Designing a minibinder against a Marsarchaeota methyltransferase domain

The target is a methyltransferase domain-containing protein from Candidatus Marsarchaeota. Its binding site lies mainly along a helical stretch near the N-terminus, where aromatic side chains mix with charged ones, and includes residues from loops later in the chain. The binder is a 64-residue design with two helices.

Target sequence: MSEYYKNGEEKFGRISTWFYSHFSRFFVRELHRVAFEEITRRIDQNVKSVLDIGCGPGSLTLKIAKNAPEVRVYGIDPSPYMIKEANKIAQKNVKFELGSSTLLPPLNFDLIYTVLSFHHWANQEDSLEKIYEHLSGNVFLVFEYNKDSPLFHLNSHSMSKKQFESLKSPFQKLEVRTIGRVVEAIFYKL

Starting binder: MSDKEHVSALIKQLEAMLKELKEMQKRHDESEDYDDEISDEYSNGIASARRLIRKAKKARKKLQ

Modelled complex:
Amino acid sequence: MSEYYKNGEEKFGRISTWFYSHFSRFFVRELHRVAFEEITRRIDQNVKSVLDIGCGPGSLTLKIAKNAPEVRVYGIDPSPYMIKEANKIAQKNVKFELGSSTLLPPLNFDLIYTVLSFHHWANQEDSLEKIYEHLSGNVFLVFEYNKDSPLFHLNSHSMSKKQFESLKSPFQKLEVRTIGRVVEAIFYKL
Amino acid sequence: MSDKEHVSALIKQLEAMLKELKEMQKRHDESEDYDDEISDEYSNGIASARRLIRKAKKARKKLQ
């Protein structure tokens, strides 16, 4: 790669990162809105347990739990700090625990989802195997920023459709949808 | 990509972001969860995006 192309890509990447970090609260809020709508649409009468992998401080987890009071919602995060913050807002049907994409609670879940976390996982394929083992329902949902959209093209903290499609996976079917600047990957256990 | 082409691509991205911010604000303002502070955040973000677009267009004109 010539120095001219490398320097141009780095400058454009820094400009895009600066713009994204400056406006990040709006995009996080929008991504959480999309995730909330898509997750709650899949919580029907057959869903009694839900796992949020990488729940952070638990604000989205809690919002989902409030929308589905008859469902037990679990949130896990590898950060003890995040779990401490999440437990400040915990309620009857939501539980926050220390965990990771490879260290899930010793339970099975009817629905598993992850929001703005999958792109951080050190071994996404090993994590998919673990998640498959703990999923008693039919879907594992992933929500990320769409790497194929303009402002996220050079951002390493996003996912593309091609990246999801290249993963070796125990799931029988993968559907990748784009919703504005959000990508949703739906892993089906059939 | 030339400097002019880089600035044009930036303007296009900023215009898309401006449109998205307006749509997000409208959706928020029409929601049951309306919050004045959140609406003001969108207004401030929209104003910032407009300022950046103006500056980028002015800079591009100097490259011609």

All structures here are modelled, and every effect on binding is judged from a computed interface rather than measured. Mutations are always in the binder. Each mutant is built on and compared with the template, meaning the best design so far.

1. Y42Q with G45S has a strongly negative predicted effect. In the template, binder Y42 rests on target F26, while G45 only grazes target F23 and F26. The mutant has no reliable pose. Losing the ring or crowding the glycine's space could each be responsible.

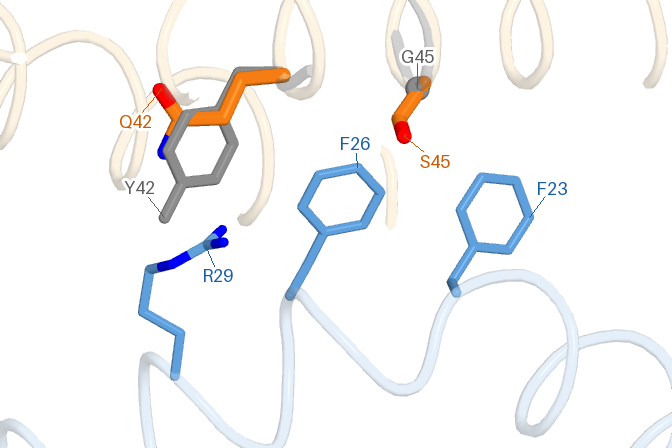
G45S and Y42Q near target F23, F26 and R29, with old side chains gray, new ones orange and target residues blue. These views use one predicted model apiece and draw its polar contacts as dashes; the discussion ignores those that don't recur across predictions.

2. L10T, R27E and Y42Q together come out behind in the prediction. The binder shifts, and its position 27 trades a salt bridge with target E30 for one with target R181, leaving like charges close together at E30. T10 still meets target I15 and Q42 still meets target F26, but binder Q13 leaves target P150 and L151. No single mutation can be blamed.

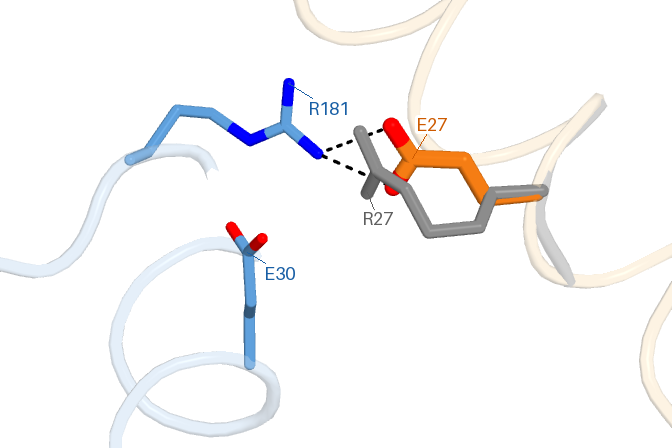
R27E with target E30 and R181.

3. L10P is computed to be unfavorable. The leucine lies against target I15, and with proline no dependable pose emerges. Proline lacks a backbone NH for helical hydrogen bonding, so it probably disturbs the first helix.

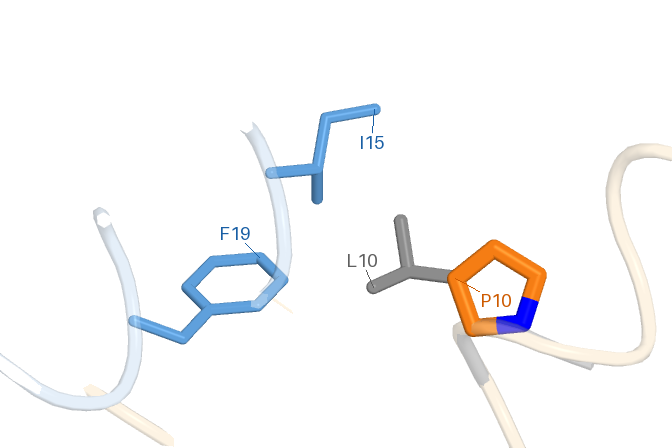
L10P beside target I15 and F19.

4. With L10F, R27E and E41L, predicted affinity decreases sharply, and the binder cannot be placed with confidence. The set enlarges the side chain facing target I15 and removes the template's salt bridges from R27 to target E30 and from E41 to target R25 and R29. Any of these may contribute.

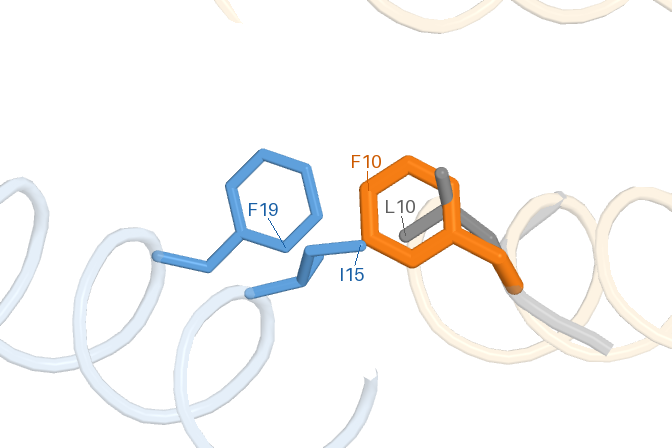
L10F beside target I15 and F19.

5. L21M, I38K and L52G fall far behind in the prediction, with no settled pose. Binder L21 covers target F23 and F26, and L52 covers target W18 and F23. Glycine gives up that packing and tends to weaken helices, while K38 puts a positive charge near target R29. The effects cannot be separated.

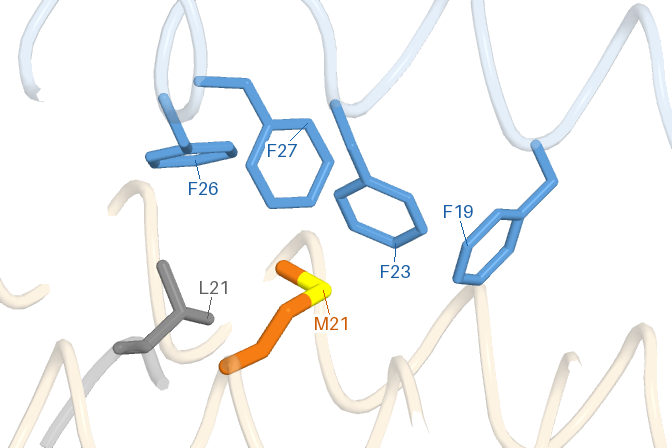
L21M among target F19, F23, F26 and F27.

6. For R27S, the predicted effect is strongly negative. The arginine pairs with target E30 and lies along target R33 despite their like charges. Serine is too short to do the same, which may be why the pose becomes uncertain, though later templates manage without a steady E30 bridge.

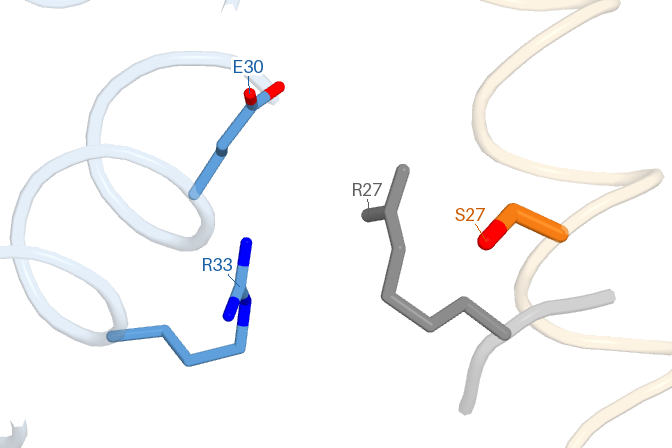
R27S with target E30 and R33.

7. Q13L comes out ahead in the prediction and becomes the template. The glutamine sits against target P150 and L151, whereas leucine turns to target F19, plausibly a good match for a nonpolar side chain. Binder H6 gains a hydrogen bond to the backbone of target G8, and A9 meets target F12, although M24 and S48 lose packing.

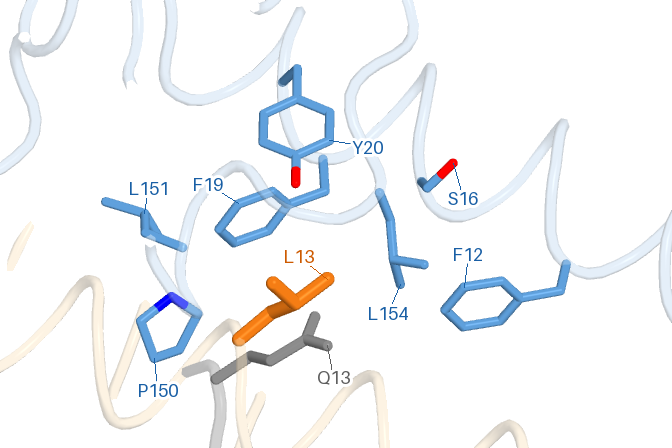
Q13L amid target F12, S16, F19, Y20, P150 and L151.

8. E41D with L52F increases predicted affinity, and both are carried forward. In the current template, E41 bridges only to target R29; the shorter aspartate pairs with target R25 as well and touches F26. F52 keeps the leucine's contact with target W18 and adds H22. Better charge pairing and a broader aromatic surface may both help.

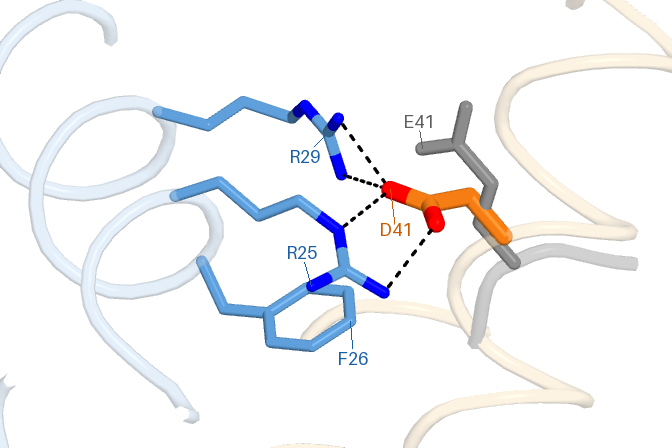
E41D with target R25, F26 and R29.

9. G45L is computed to be highly unfavorable and leaves no convincing pose. Glycine lets the second helix pass close to target F23 and F26, where leucine probably cannot fit. Limited room would also account for mutant 1, which carries serine here.

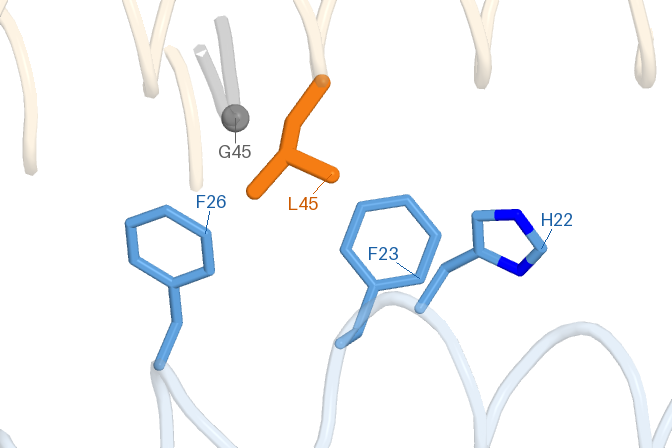
G45L facing target H22, F23 and F26.

10. The predicted effect of E20A is positive, and it joins the template. Alanine gives up the salt bridge with target R181 but still touches that residue. Binder A16 now meets target L151, and L13 moves from target F19 to S16 and Y20. The helix may seat better without the glutamate, although the contacts do not settle this.

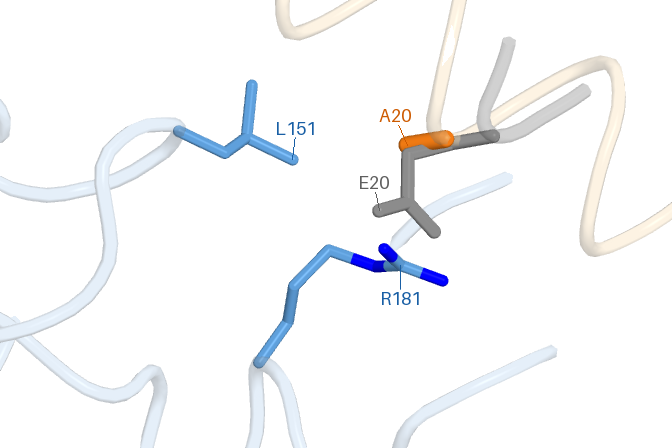
E20A near target L151 and R181.

11. With E23A, predicted affinity decreases. Binder E23 forms a salt bridge with target R181, and alanine makes no lasting contact. With E20 already gone, this position likely supplies the arginine's remaining acidic partner.

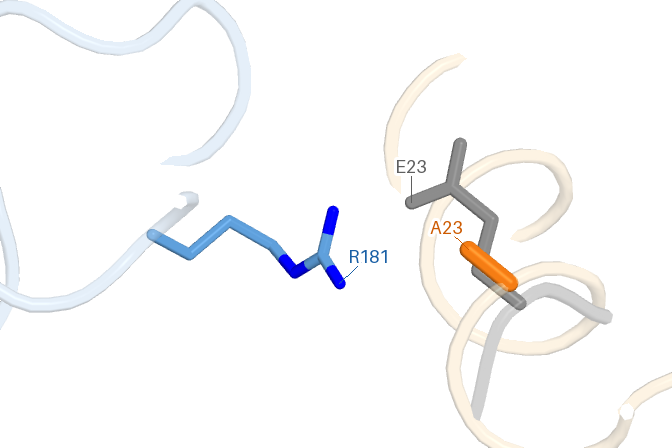
E23A opposite target R181.

12. H6I, M17I and S48E together are computed to be favorable, giving a new template. I6 adds target K11 to the histidine's contacts with G8 and F12. I17 keeps target F23, F27 and L151 but releases F19 and Y20. E48 retains the hydrogen bond to target H22 and now also packs against it. Binder M1 reaches target G8 and E9 too. The gain belongs to the set as a whole.

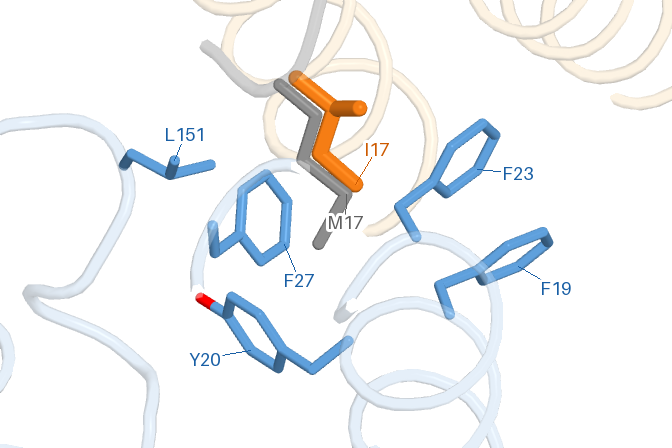
M17I among target F19, Y20, F23, F27 and L151.

13. L13S comes out far behind in the prediction. Leucine nestles against target S16 and Y20, while serine merely brushes target S16 and L151. Together with Q13L, this suggests that the position needs nonpolar bulk.

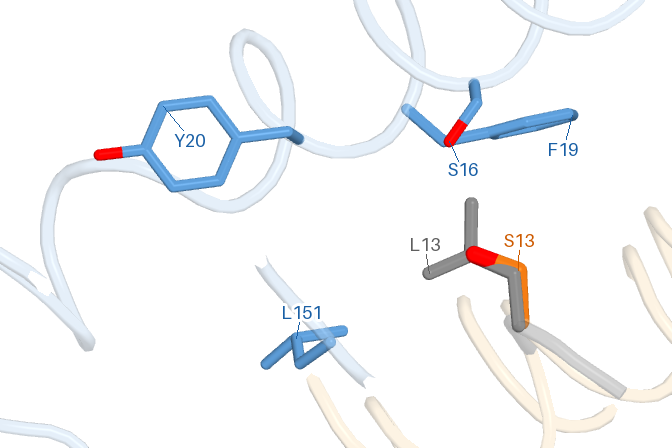
L13S near target S16, F19, Y20 and L151.

14. D3E, L10A and A20F leave predicted affinity essentially unchanged, so the template stays. Either acid at position 3 only skims target K11. A10 gives up most of the leucine's packing on target F12, I15, S16 and F19, while F20 spreads from target R181 to F26, F27, E30 and L151. The loss and gain may cancel.

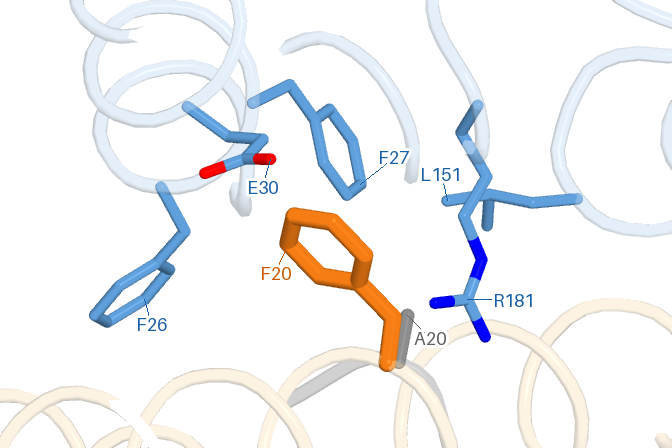
A20F with target F26, F27, E30, L151 and R181.

15. L21E has a large negative predicted effect, and no trustworthy pose remains. The leucine sits against target F23 and F26. Burying a carboxylate on these rings without a countercharge is probably costly.

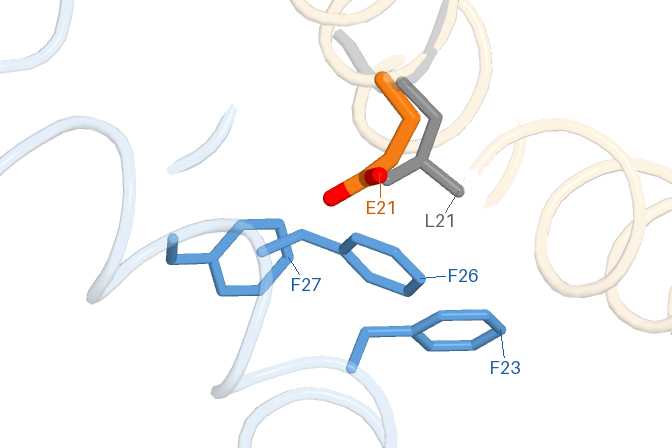
L21E beside target F23, F26 and F27.

16. M1Q, I38M and F52N are computed to be unfavorable in combination. Q1 touches target Y5 in place of G8, E9 and F12, and M38 keeps the contact with target R29. N52 holds target F19 but loses W18 and F23. Reduced nonpolar packing at positions 1 and 52 is a plausible cause.

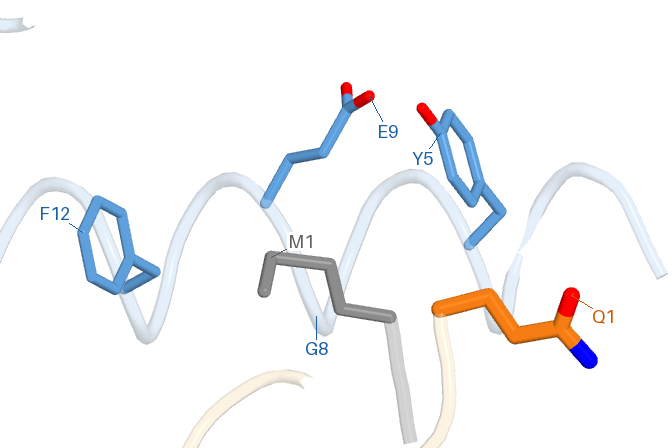
M1Q near target Y5, G8, E9 and F12.

17. E23Y lowers predicted affinity steeply, and the pose is no longer well defined. Like alanine, tyrosine cannot form the salt bridge with target R181. Its bulk may explain the larger penalty.

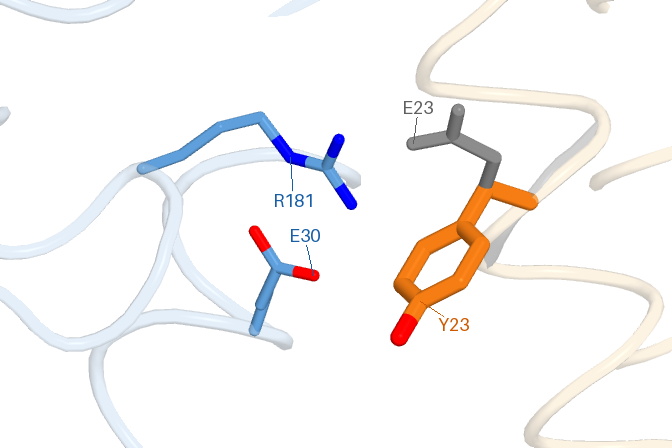
E23Y near target E30 and R181.

18. E48K comes out behind in the prediction. Lysine still lies against target H22 and F23 but loses the hydrogen bond to H22. Serine and glutamate can both accept such a bond, which may be what lysine lacks.

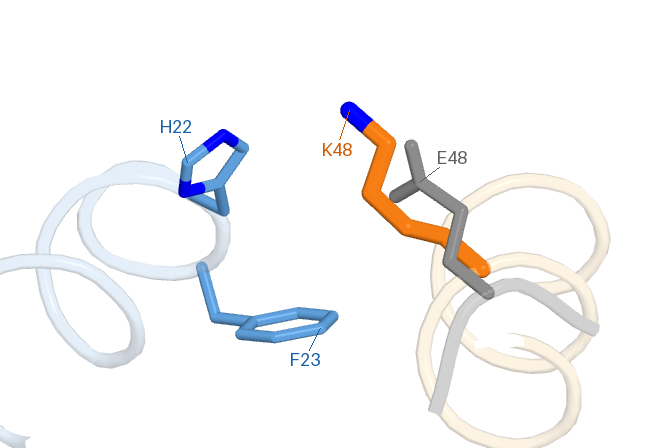
E48K with target H22 and F23.

The best design overall is mutant 12, carrying H6I, Q13L, M17I, E20A, E41D, S48E and L52F. It is predicted to bind far better than the starting design, with a confidently modelled interface.

Final binder: MSDKEIVSALIKLLEAILKALKEMQKRHDESEDYDDEISDDYSNGIAEARRFIRKAKKARKKLQ

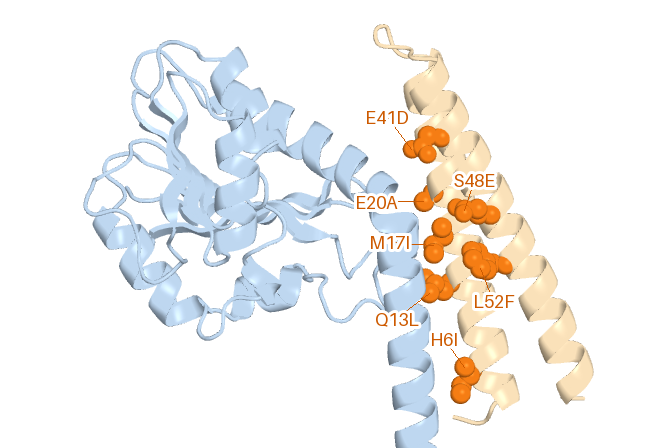
The final complex, with the target pale blue, the binder pale orange and side chains that differ from the start as orange spheres.

The predictions favor a binder that covers the target's aromatic stretch with nonpolar side chains. The clearest cases are binder L13, against target S16 and Y20, and L21, against target F23 and F26. Binder I6, L10, I17, M24, Y42 and F52 extend this surface, though their individual contributions are less certain. Position 45 appears to need the close approach that glycine allows.

Around that core, the predictions favor acids at binder position 23, for target R181, and at 41, for target R25 and R29, although the latter is only changed alongside other mutations. They also favor a hydrogen bond acceptor at 48 for target H22, and arginine at 27 near target E30 and R33. At 20, alanine is preferred to glutamate despite the lost salt bridge. The changes to avoid are proline at 10, serine at 13 or 27, a buried acid at 21, loss of the acid at 23, bulk at 45 and lysine at 48.